# Fitting a nanobody to a DUF2384 domain-containing protein

The site on this DUF2384 domain-containing protein from Pseudomonadota poses a problem of mixed chemistry. Nonpolar and aromatic side chains on its helices lie beside charged groups and loops with exposed backbone, so a binder must cover the greasy surface without stranding its polar neighbours.

Target sequence: MNYKRIFLAGPLERIRMVKEGLPAAQAKQIIADLDMPINTAGWLVHVPVSTFNRKVKNSEVLAPDVSERFLGLAKLIGQVQAMVEESGNPEGFNAKLWTARWLNEPLPAFGGAAPVELMDTMEGQALVSTTLARMQSGAYA

Starting nanobody (VHH): QVQLVESGGGLVQAGGSLRLSCAASGSISKDSVSGWYRQAPGKQRELVAAIIGDVVTLYADSVKGRFTLSRDNAKNTVYLQMNSLKPEDTAVYYCNVMDKEDYWGQGTQVTVSS

Computed backbone of the complex, before any changes:
Amino acid sequence: MNYKRIFLAGPLERIRMVKEGLPAAQAKQIIADLDMPINTAGWLVHVPVSTFNRKVKNSEVLAPDVSERFLGLAKLIGQVQAMVEESGNPEGFNAKLWTARWLNEPLPAFGGAAPVELMDTMEGQALVSTTLARMQSGAYA
Amino acid sequence: QVQLVESGGGLVQAGGSLRLSCAASGSISKDSVSGWYRQAPGKQRELVAAIIGDVVTLYADSVKGRFTLSRDNAKNTVYLQMNSLKPEDTAVYYCNVMDKEDYWGQGTQVTVSS
Repeated sequence: MNYKRIFLAGPLERIRMVKEGLPAAQAKQIIADLDMPINTAGWLVHVPVSTFNRKVKNSEVLAPDVSERFLGLAKLIGQVQAMVEESGNPEGFNAKLWTARWLNEPLPAFGGAAPVELMDTMEGQALVSTTLARMQSGAYA
Repeated sequence: QVQLVESGGGLVQAGGSLRLSCAASGSISKDSVSGWYRQAPGKQRELVAAIIGDVVTLYADSVKGRFTLSRDNAKNTVYLQMNSLKPEDTAVYYCNVMDKEDYWGQGTQVTVSS
């Protein structure tokens, strides 16, 4: 999955991806890339783990609401990657690993909640993305 | 195996400045993420500043404009220049370096008196 491309995609392309449904295998890849325990991922999938695993095995797509939540995570990884590549493109930077760390660490701005806890709603995802962008020093003053 | 040693903490009056240093015992990849976290008593650890691969610097909103993070790759050292210090900045400051492994210092106390 190309996370930067998802981040840079126009909103109509992302809406189309949501309506078509994200393949369960791609959601599994996002969970793995963020080093997310399957129980934490349960907040996002809203189905039993056995149901999710069956959808992966059978090459099924996820429901639109679940797909939208996972595309939001993919978009956030892509935002980190794009931020770094636009600034200099250091060889070997692991956007997935850093995003996983940041998503799981409590933030005072969120009242001590971790950003990942806000990723299950669209308002939460917008807040997380904006918060990340505000942290960056001065490149687009 | 990399060990991180922080220095430069101490007691300072509000409005003052401190410079924290974090020296690594081994080579740090220039592609790593280096930075500082802090934890005040009874509070959760929070990210203060991070430098990603020498190209992007991130700051917590509470310190932006007052703190400056830098990295000297030749010395394997990360610096946090802290200006206009406030009592709310009182905490233990931890150096962190992340690449394939996650390395932490033991912490250095910063105390800002009013």

Residues are numbered sequentially along each chain, without an antibody numbering scheme. All structures and binding effects here are inferred by computation, not observed in experiments. Every substitution is in the nanobody, and each mutant is compared with the template, the best design up to that point.

## 1. N96Y/M98Q

In CDR3, N96 hydrogen-bonds to target R101, while M98 rests against target L97, W98 and R101. The double mutant is far less likely to bind, by the model, and has no reliable docked structure. Tyrosine may crowd the arginine, or glutamine may be too polar for this patch; the pair cannot be separated.

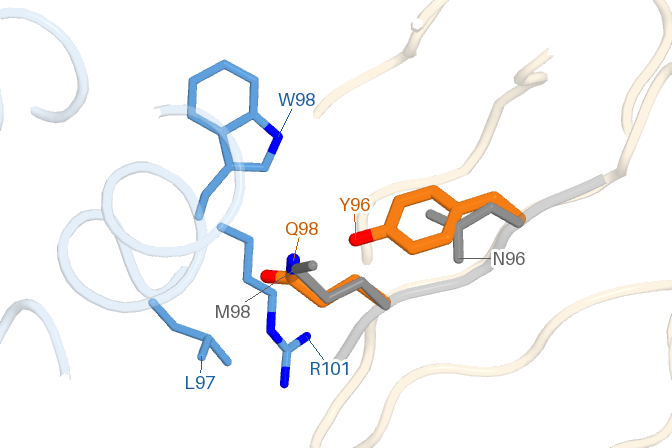
N96Y/M98Q beside target L97, W98 and R101, with old side chains gray, new ones orange and target residues blue. Here and below, any dashes link polar atoms that lie close in one sampled model; the text goes by what most predictions agree on, which may be fewer bonds.

## 2. M98F

The same methionine, lying on target L97, W98 and R101, now changes alone. Predicted affinity rises, and M98F enters the template. Phenylalanine keeps those partners, probably offering them a broader, more rigid face. Elsewhere, the nanobody's Y37 gains a hydrogen bond and packing with target E105 as its R45 loses the salt bridge to that glutamate, and its L58 reaches target M83.

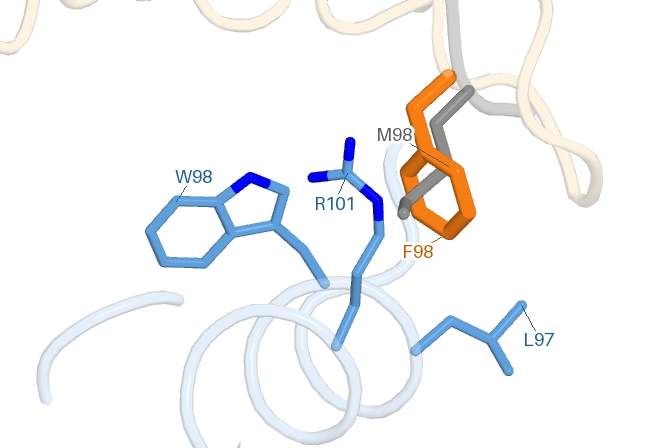
M98F with target L97, W98 and R101.

## 3. D54A/T57K

In CDR2, D54 has no persistent partner, and T57 makes a backbone-to-backbone hydrogen bond with target S137. This mutant is a better predicted binder, so both substitutions are kept. K57 preserves the backbone bond, and A54 still makes no lasting contact. The nanobody's I52 gains target W98, while its V55 leaves target G88 and P90 and its D31 loses a hydrogen bond to the target G92 backbone. These shifts do not clearly explain the gain, though the more positive charge may contribute.

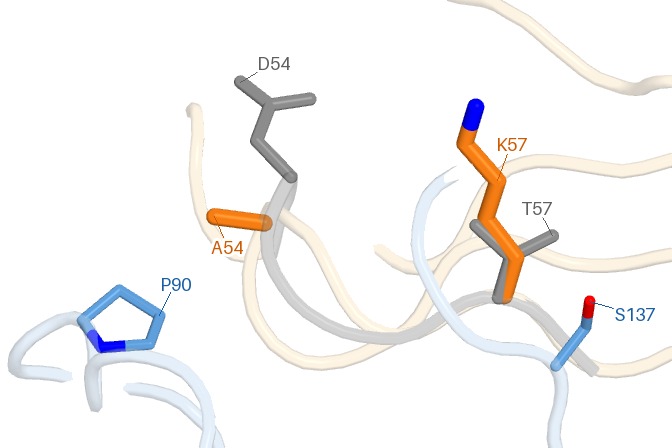
D54A/T57K with target P90 and S137.

## 4. V33D/G53P

V33 in CDR1 lies against target W98, and G53 in CDR2 just grazes target V84 and F93. The pair is predicted to be strongly deleterious, and the model cannot place the nanobody with confidence. Aspartate would put a charge against an aromatic ring, and proline may forbid a backbone conformation that glycine allows. Either could be responsible.

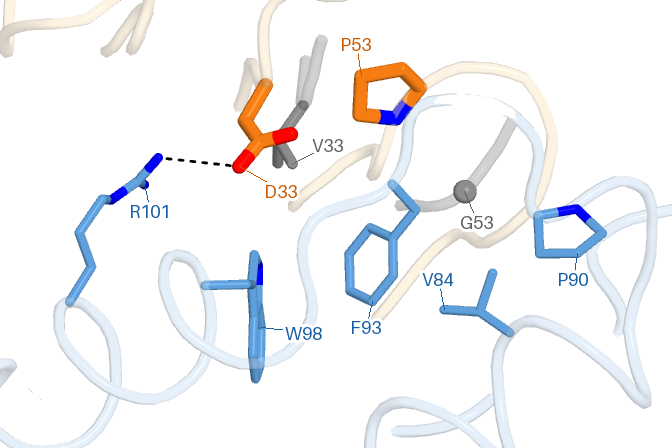
V33D/G53P near target V84, F93, W98 and R101.

## 5. D31E/G53S

D31 in CDR1 sits against target G92, and G53 lightly brushes target V84 and F93. Here predicted affinity falls. E31 retains the glycine contact, and S53 now presses on target V84. A hydroxyl may suit that nonpolar surface poorly, although the longer acid could also carry the cost.

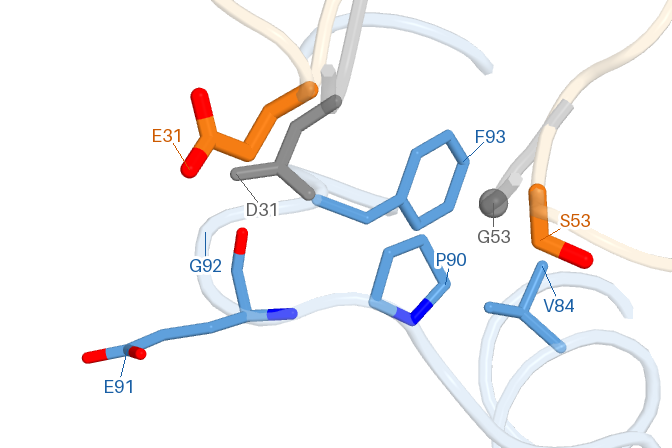
D31E/G53S with target V84, P90, G92 and F93.

## 6. V56F

V56 in CDR2 nestles against target M83, V84 and Q136. Phenylalanine here is predicted to diminish binding sharply. The ring keeps those neighbours and adds target S87, but the nanobody's I52 loses target W98 and its backbone picks up a hydrogen bond to target N89. The rigid ring probably displaces the loop, so touching more residues need not mean fitting better.

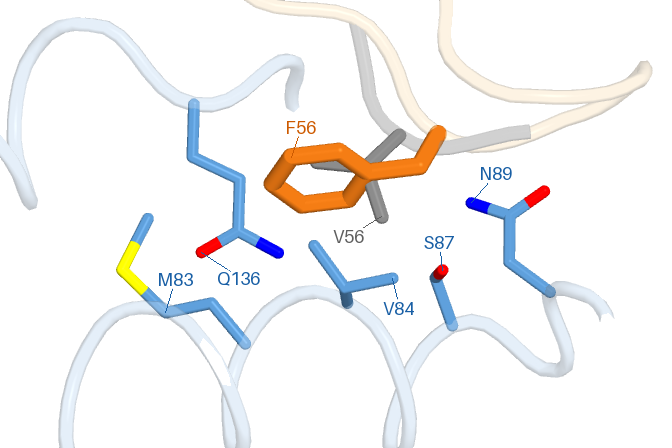
V56F among target M83, V84, S87 and Q136.

## 7. L58F/F98L

L58 in CDR2 contacts target W98, M135 and Q136, while F98 covers target L97, W98 and R101. Exchanging the two side chains gives a much poorer predicted binder. F58 additionally reaches target M83 and L132, and L98 keeps the old partners. However, the nanobody's Y37 loses its hydrogen bond to target E105, and its D102 stops packing against target R101. The ring may be too bulky at 58, missed at 98, or both.

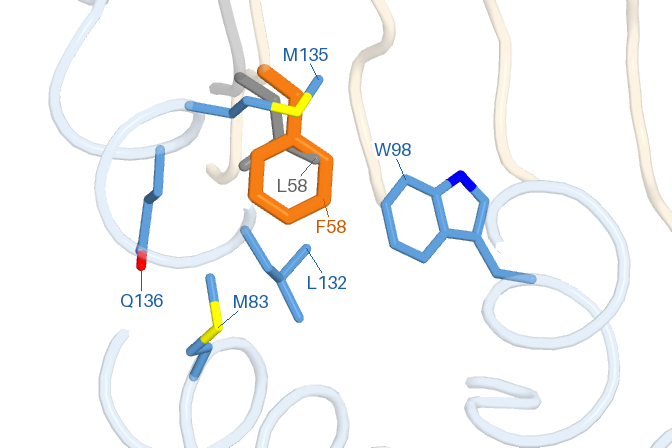
L58F with target M83, W98, L132, M135 and Q136.

## 8. D31Y/K100R

D31 touches target G92, and K100 in CDR3 leans on target L97. By the model, this mutant is much less likely to bind, and no dependable complex emerges. Tyrosine may be too large beside the target loop, but the arginine, which keeps the charge while changing its shape, cannot be excused.

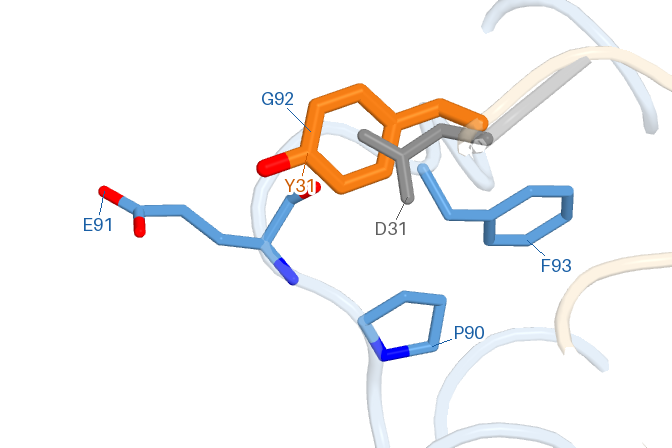
D31Y, overlaid on the template's pose, near target P90, E91, G92 and F93.

## 9. F98P

F98 spans target L97, W98 and R101. With proline in its place, predicted affinity falls steeply, and the docking becomes uncertain. Proline removes the aromatic face and the backbone NH while restricting the chain, so it plausibly disturbs the base of CDR3 as well as uncovering the patch.

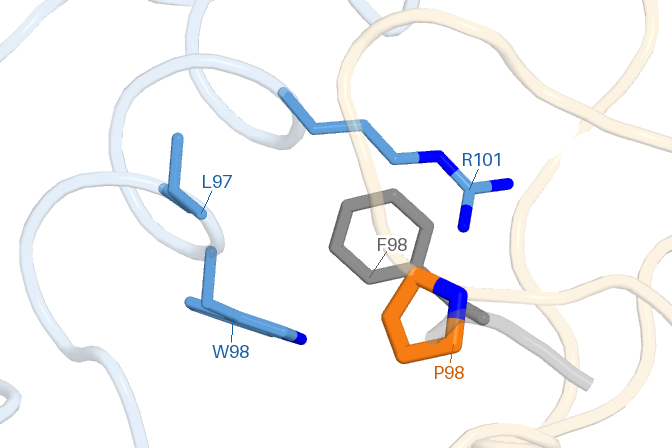
F98P beside target L97, W98 and R101.

## 10. I52T/L58W

Both CDR2 residues touch target W98, with I52 also meeting target V84 and F93, and L58 meeting target M135 and Q136. The combination is predicted to be severely deleterious and yields no convincing arrangement of the two proteins. Threonine shrinks one nonpolar contact and makes it more polar, while tryptophan may overfill the other. Their separate costs are unknown.

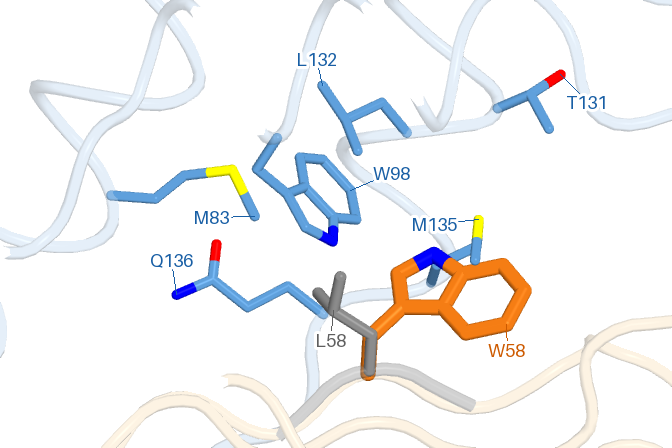
L58W, overlaid on the template's pose, near target M83, W98, L132, M135 and Q136.

## 11. V33S/V55S

V33 rests on target W98, and V55 in CDR2 on target S87. The two serines are predicted to boost binding and join the template. S33 only skims target W98 and R101, whereas S55 hydrogen-bonds to the backbone of target S87. That new bond is an attractive explanation, although neither serine is tested alone. Close packing at 33 appears dispensable.

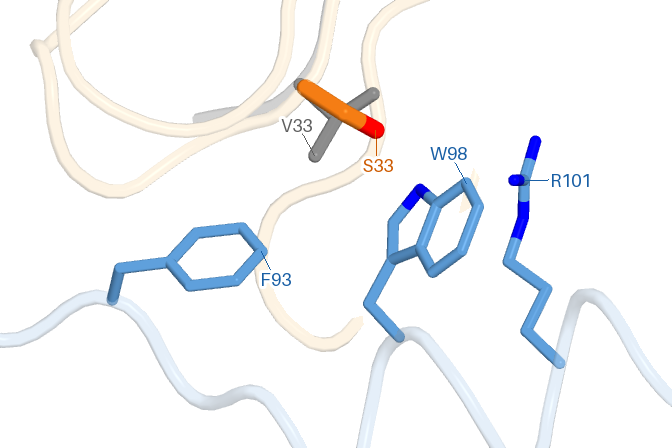
V33S with target F93, W98 and R101.

## 12. A54P/F98G

A54 now lies against target P90, and F98 still covers target L97, W98 and R101. The result is a poorer predicted binder. P54 contacts target G88 and N89 instead, and G98 retains only a glancing touch on target R101. Losing the ring is the likelier cause, though the proline may contribute.

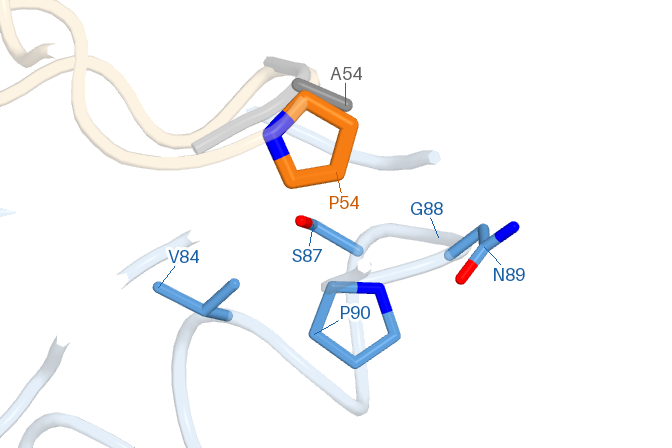
A54P beside target S87, G88, N89 and P90.

## 13. V56L/D99G

V56 contacts target M83, V84 and Q136, while D99 in CDR3 has no regular partner. This pair is predicted to be beneficial and is carried forward. L56 keeps the valine's neighbours and adds both packing and a backbone hydrogen bond with target S87. G99 just brushes target L97, and the nanobody's D102 loses its packing on target R101. Flexible leucine may fill the space in a way that phenylalanine cannot, but removing the aspartate could matter too.

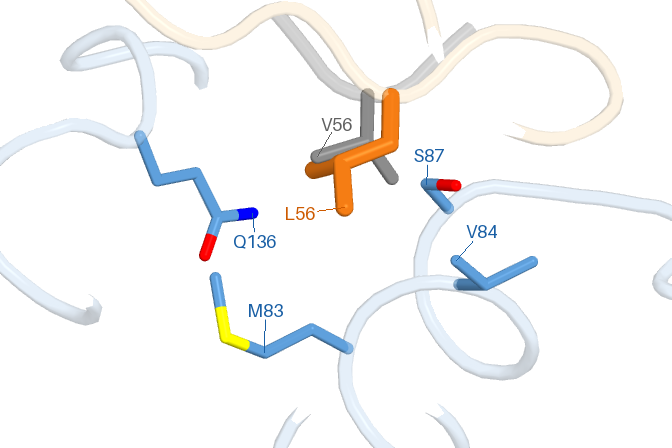
V56L among target M83, V84, S87 and Q136.

## 14. S33R/G99I

S33 and G99 make only faint contact, with target W98 and L97 respectively. Enlarging both is predicted to diminish binding greatly. R33 lies against target W98, I99 finds no stable partner, and the nanobody shifts on the target. Its Y37 loses the hydrogen bond to target R101, its K64 the one to the target Q136 backbone, and its I52 leaves target V84. The added bulk, or a positive charge near target R101, may push the interface out of register.

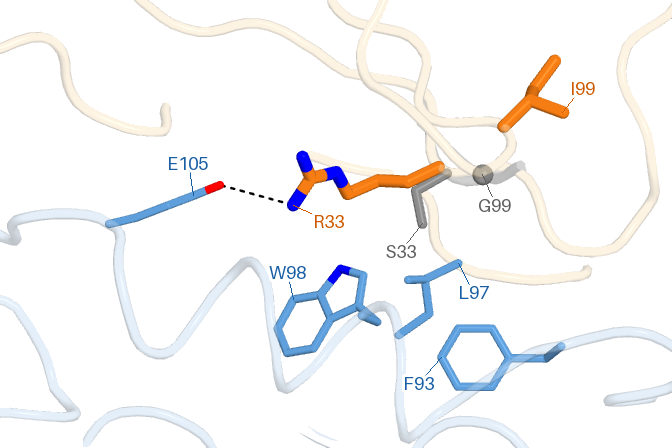
S33R/G99I with target F93, L97, W98 and E105.

## 15. S34I/F98G

S34 in CDR1 makes no sustained target contact, whereas F98 sits on target L97, W98 and R101. The mutant is less likely to bind, by the model. I34 also stays clear of the target, and G98 again scarcely reaches target R101. Both mutants with this glycine lose ground, which points to the missing ring. Their losses are milder than with F98P, suggesting that proline adds a backbone penalty.

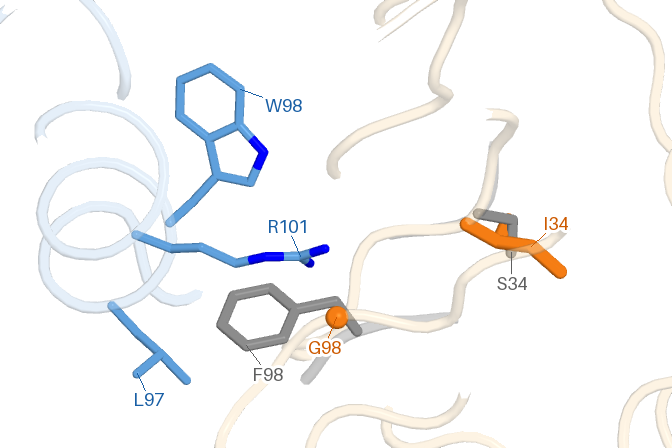
S34I/F98G with target L97, W98 and R101.

## 16. A54I/N96G

A54 is by now in marginal contact with target N89, and N96 hydrogen-bonds to target R101. Predicted affinity falls a long way, with no trustworthy placement of the nanobody. Glycine cannot make the asparagine's side-chain bond, and isoleucine may crowd the target loop. Both mutants that replace N96 fare very badly, though each carries a second substitution.

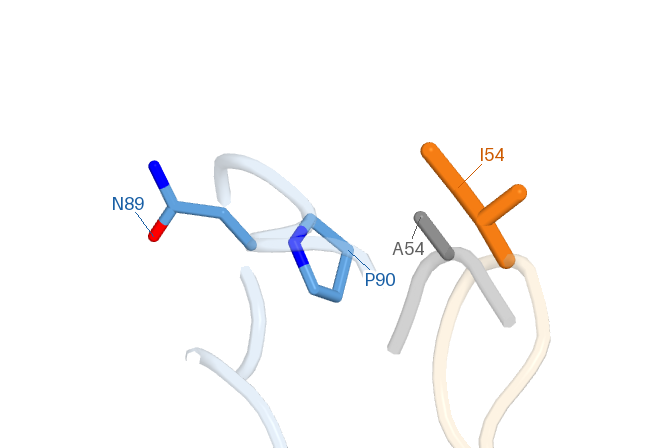
A54I near target N89 and P90.

## The resulting design

The best design is mutant 13, which carries V33S/D54A/V55S/V56L/T57K/M98F/D99G. It is a far better predicted binder than the starting nanobody, and its interface is modelled with confidence.

Final sequence: QVQLVESGGGLVQAGGSLRLSCAASGSISKDSSSGWYRQAPGKQRELVAAIIGASLKLYADSVKGRFTLSRDNAKNTVYLQMNSLKPEDTAVYYCNVFGKEDYWGQGTQVTVSS

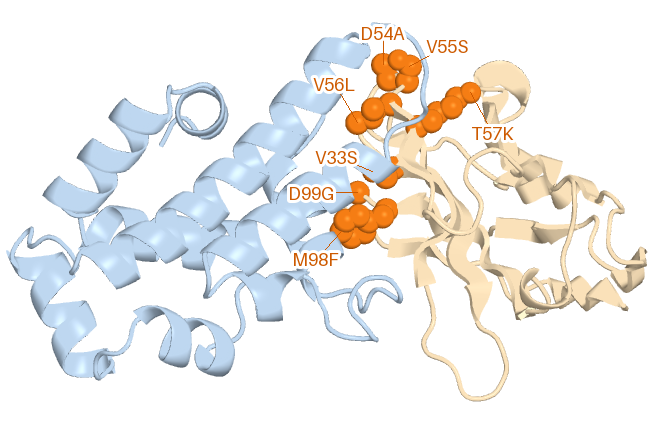
The final complex, with the target pale blue, the nanobody pale orange and side chains that differ from the start as orange spheres.

## What this target wants from a binder

The predictions favor nonpolar side chains of well-matched shape around target W98. The clearest preference is for phenylalanine at nanobody position 98, covering target L97, W98 and R101. In CDR2 they favor aliphatic residues: I52 on target V84, F93 and W98, L56 on target M83, V84 and S87, and L58 on target W98, M135 and Q136.

Polar contacts frame this core. The nanobody's Y37, N96 and D102 engage target R101, with Y37 also bonding to target E105. The backbones of its K57 and Y59 pair with target S137 and M135, its K64 bonds to the backbone of target R134 and Q136, and its S55 to that of target S87. Small residues at nanobody positions 33, 53, 54 and 99 accompany the best predictions.

On the nanobody, the predictions argue most directly against phenylalanine at 56 and proline at 98. Paired substitutions also caution against glycine at 98, aromatics at 58, charge at 33 and replacing N96.